Swapping residues in a minibinder against squamous cell carcinoma antigen recognized by T-cells 3

The target is squamous cell carcinoma antigen recognized by T-cells 3 from Elateriformia, possibly a single domain of it.

Target sequence: MDKMETSDSSSSESDENENELEGRAEELERQLADNKYLYDVHVELVNLYRQIGDLKSMRAAYERFYELFPLTPELWLTWLKIEMELAISPEDKKNVLGLFEKAVEDYFNQFVVGICSIFHGGIGI

Starting binder: NSEEELEILLDALEKFIYNGDEAIKAVKEGKIKSKEELKERFPPEKMREQKKNLIEILDEIVEKMN

Modelled complex:
Amino acid sequence: MDKMETSDSSSSESDENENELEGRAEELERQLADNKYLYDVHVELVNLYRQIGDLKSMRAAYERFYELFPLTPELWLTWLKIEMELAISPEDKKNVLGLFEKAVEDYFNQFVVGICSIFHGGIGI
Amino acid sequence: NSEEELEILLDALEKFIYNGDEAIKAVKEGKIKSKEELKERFPPEKMREQKKNLIEILDEIVEKMN
Repeated sequence: MDKMETSDSSSSESDENENELEGRAEELERQLADNKYLYDVHVELVNLYRQIGDLKSMRAAYERFYELFPLTPELWLTWLKIEMELAISPEDKKNVLGLFEKAVEDYFNQFVVGICSIFHGGIGI
Repeated sequence: NSEEELEILLDALEKFIYNGDEAIKAVKEGKIKSKEELKERFPPEKMREQKKNLIEILDEIVEKMN
């Protein structure tokens, strides 16, 4: 158990799978503290916090990820669908609309870069 | 309602991505061999227009919520 270092008494709780996931998340957070550019760790963390149900950490992990990397369409769509399902208040829905705008801008920038790279990178080679 | 409007936005975003990905795929696969052919089949103005339309829909929804 990755919580053996901090508290073995919590191993008797009713949700051992959640404790395992939280322990994994703590390890990955340590890895990002050492190197924030670990792309695959960012991917695992957003999925992990979703599985745990820790929405505050999930949102923080997505925002951190977006700050450092362009997000794939799959990552944008997953994040958007989660936030749409959770949105109840008008404030929640306004935040979802803000996220849509970010996704549109981020994808368009990737599209422009992708086209430019192809024509500079030698399609005829 | 606002839930339906968000679903319409999601569908529009998915189509925007699909169109952009198809253009990139066609260029990478050699089906488009020049900037002139790209402009004919996947005019860059179309992607910019699609982006603008998405933002306009988004702004309209935001205004209705205020």

All structures and outcomes here are computed predictions, untested by experiment.

1. The first design makes two swaps in the binder, I17L and L38F. I17, in helix 1, touches target P73 and Y107 and hydrogen-bonds to Y107 through its backbone; L38, in helix 2, touches target I115 and F119. The pair is expected to lower affinity sharply. F38 adds target F111 and I123 and L17 adds L77, but the backbone bond disappears, as does a salt bridge from binder E14 to target K81. Those losses may outweigh the added contact. The starting binder remains the working design.

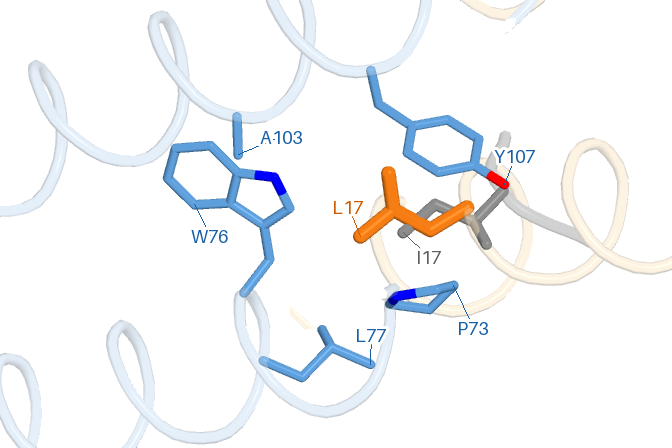
I17L near target P73, L77 and Y107, with the old side chain gray, the new one orange and target residues blue. Each close-up shows one of several predicted models, with close polar atoms joined by dashes; the description keeps to bonds found in a majority of the models.

2. D21F replaces a helix 1 aspartate that lies against target Y107 and hydrogen-bonds to it through both side chain and backbone. Here is what the swap does in the prediction: it lowers affinity greatly. No reliable binding pose emerges, so the new contacts are unknown. A bulky ring with no polar group plausibly disrupts the bonding to Y107. The swap is dropped.

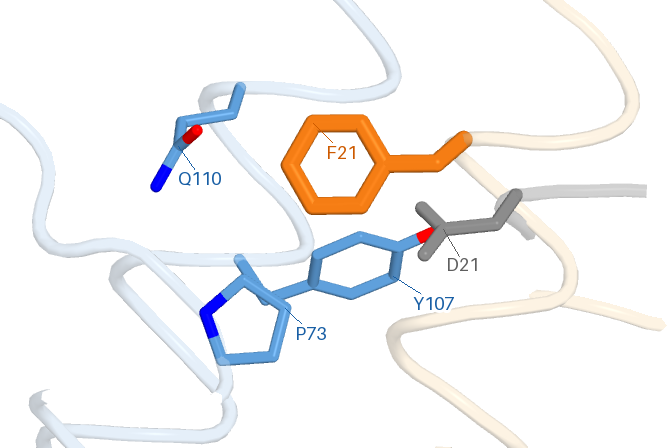
D21F with target P73, Y107 and Q110.

3. L58I alters a helix 3 leucine that rests against target L97, F100 and E101. Modelling suggests better binding. I58 keeps the same partners, while binder I55 gains target V104 and binder D59 comes near the like-charged target E101. Isoleucine branches closer to the backbone and may seat the helix more snugly, though the contacts do not settle this. L58I joins the working design.

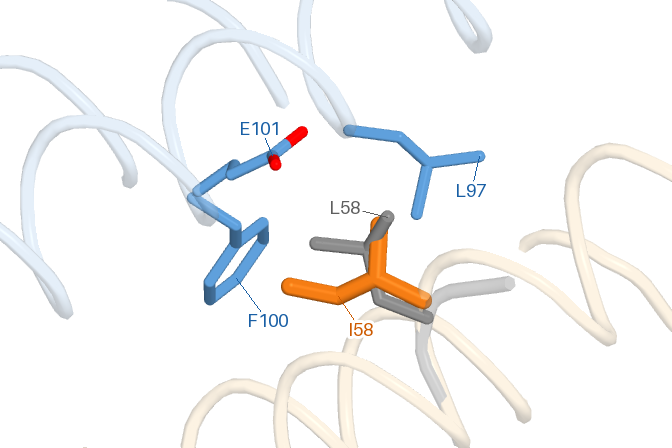
L58I with target L97, F100 and E101.

4. Next come L10Y and K35Y. L10, in helix 1, touches target K81, M84 and F100; K35, in helix 2, now hydrogen-bonds to the backbone of target G122. With both applied, predicted binding strengthens. Y10 adds target L77 and L80, with a hydrogen bond to the L77 backbone, and Y35 lies against target I115, F119 and I123. Binder E7 takes over from E14 in the salt bridge to target K81. The rings probably cover more hydrophobic surface, but neither can be credited alone. Both are carried forward.

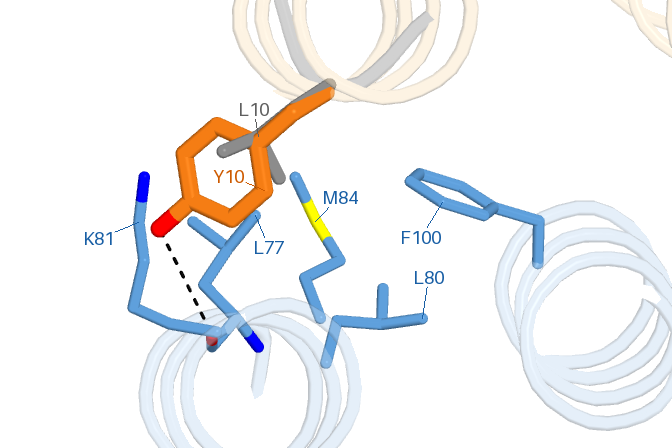
L10Y with target L77, L80, K81, M84 and F100.

5. I17L is now tried by itself, where I17 touches target P73, L77 and Y107 and makes its backbone bond to Y107. If this swap is made, the binder is predicted to bind worse. L17 keeps all three neighbors but again loses the bond, and binder F16 loses Y107. Isoleucine's shape seems to hold this stretch of helix in place better, so I17 stays.

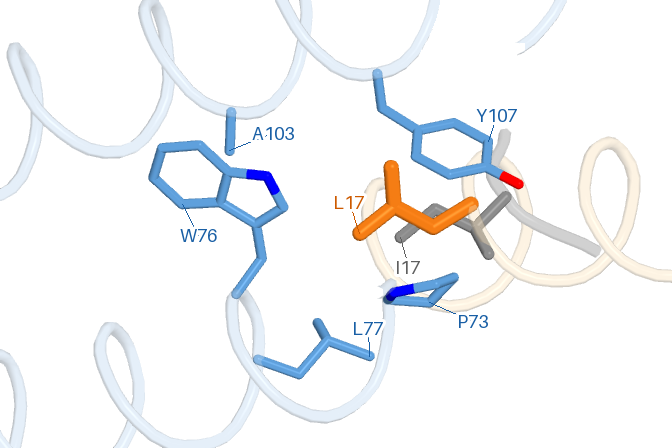
I17L with target P73, W76, L77, A103 and Y107.

6. F16V shrinks a helix 1 side chain that spans target V104, Y107 and F108. Binding is likely weaker than in the working design. V16 reaches only F108, and binder D21 loses all contact with Y107, hydrogen bonds included. Valine may be too short to support the arrangement around that target tyrosine. F16 is retained.

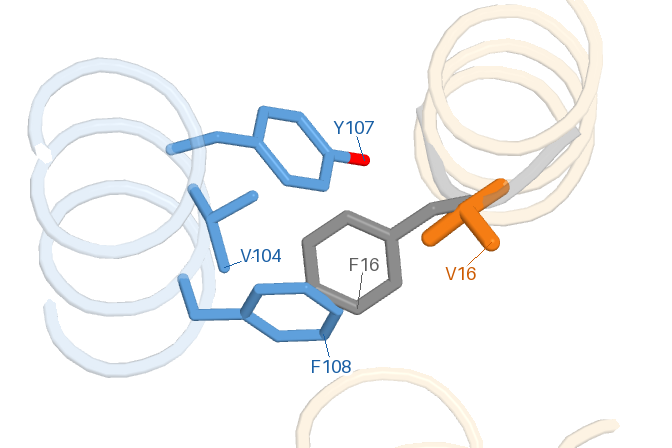
F16V with target V104, Y107 and F108.

7. V62A trims a valine that touches target L97 near the end of helix 3. It is expected to leave affinity about intact. A62 only grazes L97, but binder M65 now reaches that leucine and may compensate. With no gain, the swap is set aside.

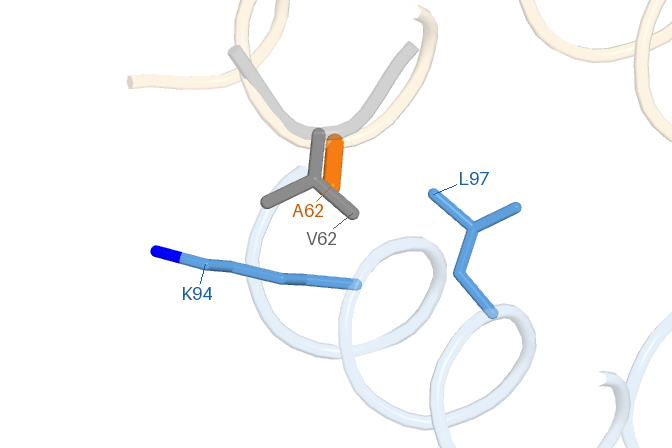
V62A with target K94 and L97.

8. Y10E puts an acid in place of the ring that contacts target L77, L80, K81, M84 and F100 and bonds to the L77 backbone. In the prediction, this keeps affinity roughly unchanged. E10 touches only M84 and F100, and binder E7 loses its salt bridge to K81. The tyrosine's extra contacts apparently matter less than they look. The working design keeps Y10.

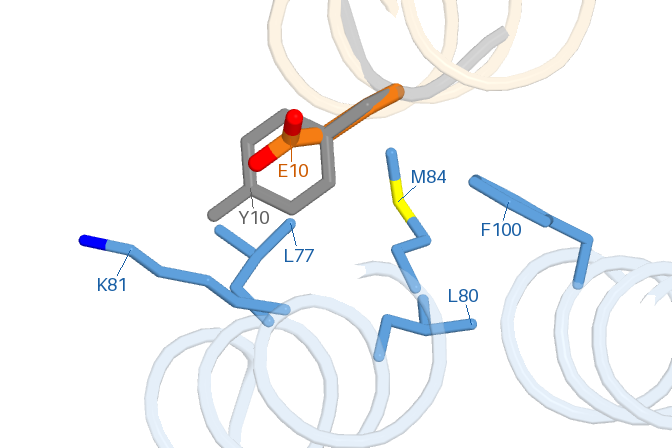
Y10E with target L77, L80, K81, M84 and F100.

9. K51V and I58L both fall in helix 3. K51 lies along target V104, E105 and F108 and forms a salt bridge with E105; I58 touches target L97, F100 and E101. Modelling the pair suggests poorer binding. V51 retains only V104, and L58 only L97. Losing the salt bridge could hurt, but I58L also undoes an earlier gain, so the cost cannot be assigned to either. Neither is kept.

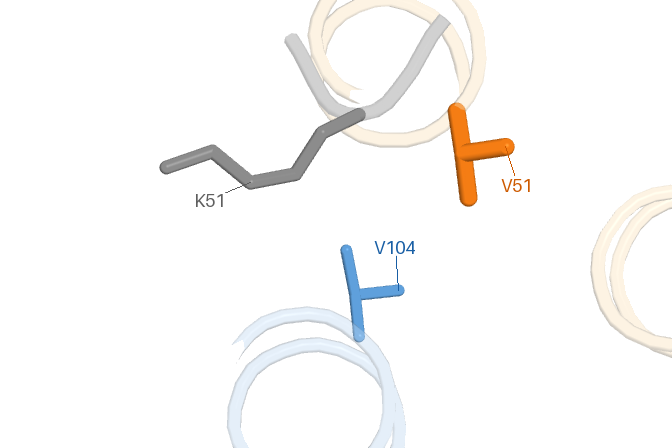
K51V with target V104, the old binder laid onto the new pose.

10. E14T and F16L change helix 1, where E14 touches target L77 and F16 spans target V104, Y107 and F108. When both are applied, binding should persist at about the same strength. T14 hardly reaches L77, L16 keeps only Y107, and binder E5 gains a salt bridge to target K93. Unlike valine, leucine still reaches Y107 and leaves the bonds from binder D21 in place, which may explain the tolerance. The working design is unchanged.

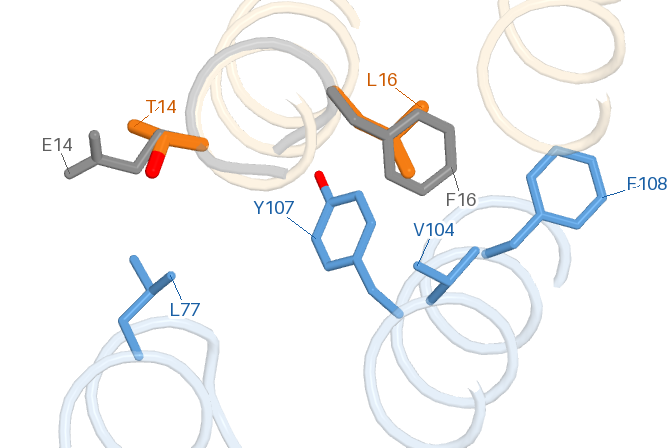
F16L and E14T with target L77, V104, Y107 and F108.

11. Y10F removes the hydroxyl from the tyrosine that bonds to the backbone of target L77. With this swap, the binder is predicted to bind about equally well. F10 keeps target L77, L80, K81, M84 and F100 without the hydrogen bond, which therefore seems to contribute little. Y10 stays.

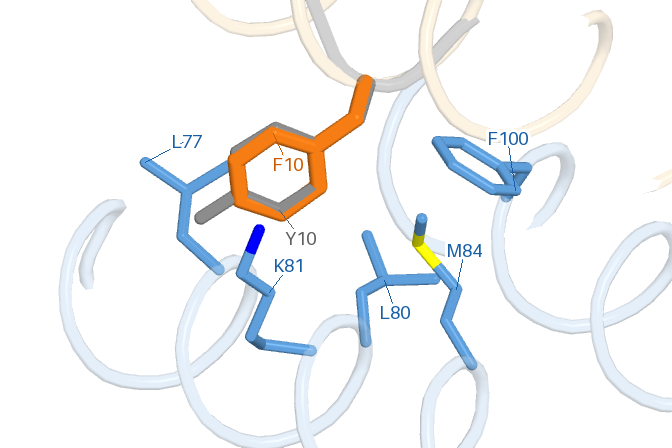
Y10F with target L77, L80, K81, M84 and F100.

12. E7D shortens a helix 1 glutamate that touches target M84 and forms a salt bridge with target K81. Affinity is likely on a par with the working design. D7 loses the bridge and just brushes M84. The ion pair may be worth little because water competes for both charges. The swap is not adopted.

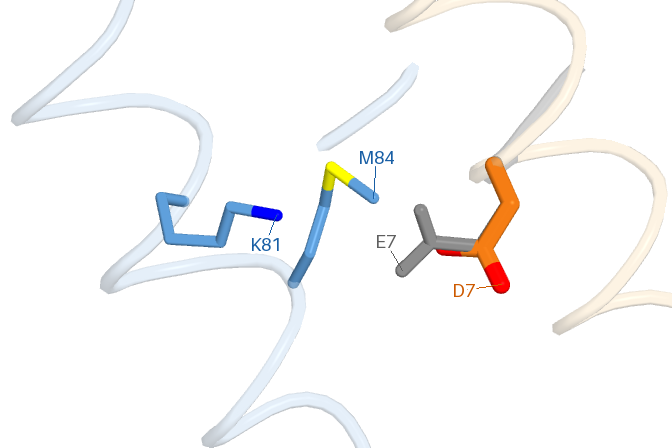
E7D with target K81 and M84.

13. This design combines L6M in helix 1 with K51R in helix 3. L6 touches target K93, V96 and L97, while K51 contacts target V104 and F108 and pairs with E105. The swaps are expected to leave affinity much as it is. M6 adds target M84, and R51 keeps V104, F108 and the salt bridge. Each preserves the old chemistry, which probably explains the result. Neither is carried forward.

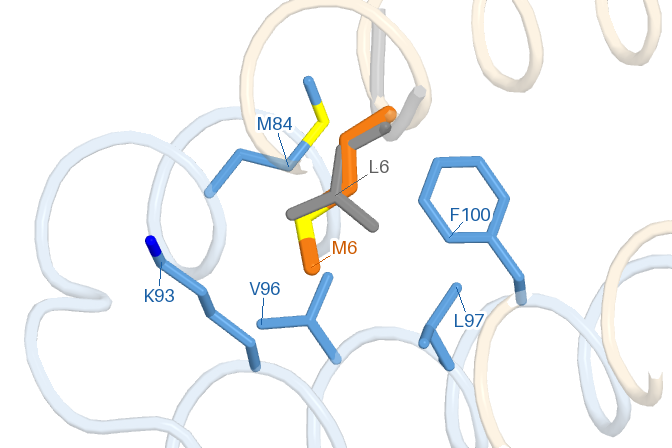
L6M with target M84, K93, V96, L97 and F100.

14. E7Y and I24M lie toward opposite ends of helix 1. E7 contacts target K81 and M84; I24 rests against target F111, G114 and I115. The predicted effect is little change in affinity. Y7 keeps M84 but gives up the salt bridge, which again looks dispensable. M24 covers the same patch as isoleucine, so another nonpolar chain seems to serve. Both are set aside.

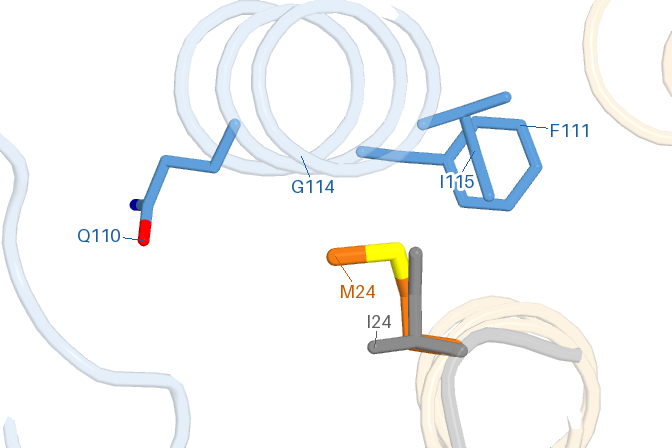
I24M with target Q110, F111, G114 and I115.

15. I17Y and I58R replace two isoleucines: I17 beside target P73, L77 and Y107, and I58 beside target L97, F100 and E101. Modelling points to weaker binding. Y17 keeps the bond to Y107 and adds target W76 and a hydrogen bond to the A103 backbone. R58 bonds to the L97 backbone and forms a salt bridge with E101, but leaves F100. Binder I24 also loses target G114 and I115. The new polar bonds may not repay the lost nonpolar packing, though either swap could be responsible. Both isoleucines stay.

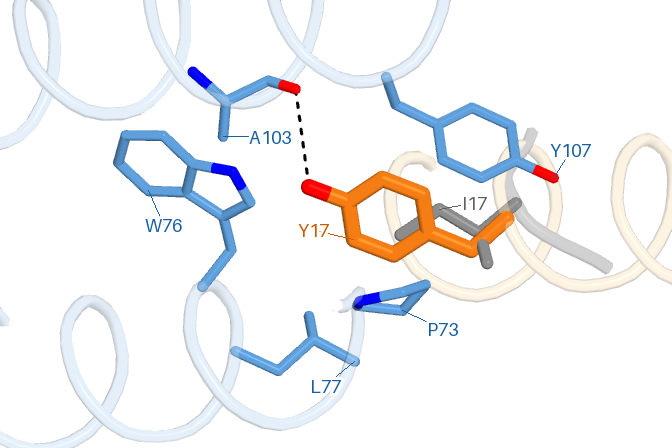
I17Y with target P73, W76, L77, A103 and Y107.

16. A23F enlarges a helix 1 alanine that scarcely reaches target F111. When it is applied, predicted binding weakens. F23 contacts target F111, G114, I115 and I118, while binder M47 loses target F108. That loss also occurs in neutral designs, so the contacts do not explain the drop; crowding is one possibility. A23 is retained.

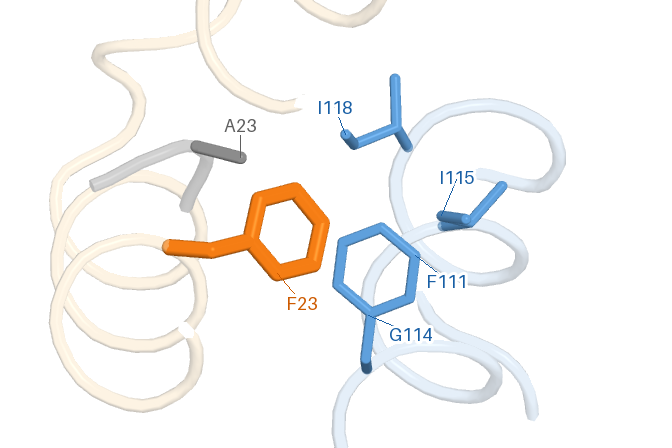
A23F with target F111, G114, I115 and I118.

17. D21E and L54M come together. D21 hydrogen-bonds to target Y107, and L54, in helix 3, touches target V104. If both are made, the binder should bind about as well as before. E21 preserves the side-chain and backbone bonds, and M54 still meets V104. Set beside D21F, this suggests that the acidic group matters more than its exact reach. The working design stands.

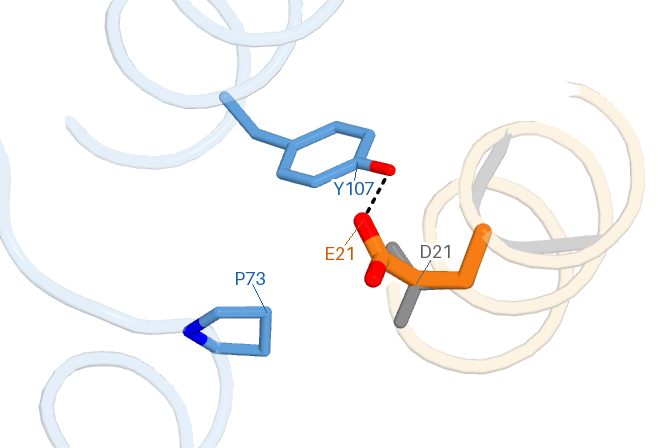
D21E with target P73 and Y107.

18. S2T accompanies Y10L, which restores the original leucine. S2, at the start of helix 1, hydrogen-bonds to target K93; Y10 contacts target L77, L80, K81, M84 and F100. Binding is likely about equal to that of the working design. T2 touches K93 without the bond, L10 gives up L77 and L80, and the K81 salt bridge returns from binder E7 to E14. This hints that K35Y supplied much of the gain in design 4, although it was never tried alone. Neither swap is kept.

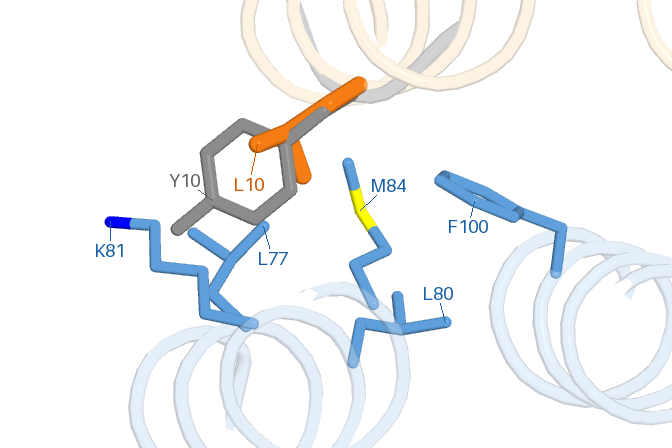
Y10L with target L77, L80, K81, M84 and F100.

The best design overall is design 4, carrying L10Y, K35Y and L58I. It is predicted to bind far better than the starting binder, with a confidently modelled interface.

Final binder: NSEEELEILYDALEKFIYNGDEAIKAVKEGKIKSYEELKERFPPEKMREQKKNLIEIIDEIVEKMN

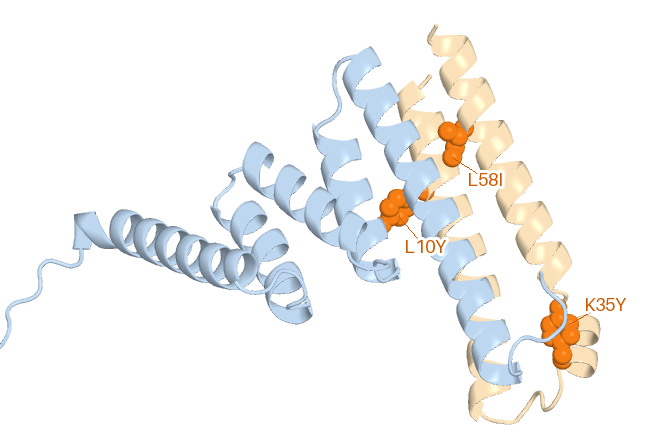
The final complex, with the target pale blue, the binder pale orange and side chains that differ from the start as orange spheres.

The predictions favor a binder that covers this target's long hydrophobic surface and preserves the hydrogen bonds to target Y107. Around that tyrosine, they favor isoleucine at binder position 17, an acid at 21, and a hydrophobic side chain at 16 long enough to reach it, such as phenylalanine or leucine. In helix 3, they prefer isoleucine at 58, against target L97 and F100, and accept lysine or arginine at 51, opposite target E105. Tyrosine at 35, over target I115, F119 and I123, belongs to the favored design, as does a nonpolar residue at 24.

Binder positions 7, 10 and 62 appear forgiving, and the salt bridge to target K81 seems optional. The predictions disfavor leucine at 17, valine at 16 and phenylalanine at 21 or 23, along with the pairs I17Y with I58R and K51V with I58L. Added contacts alone do not reliably improve predicted binding.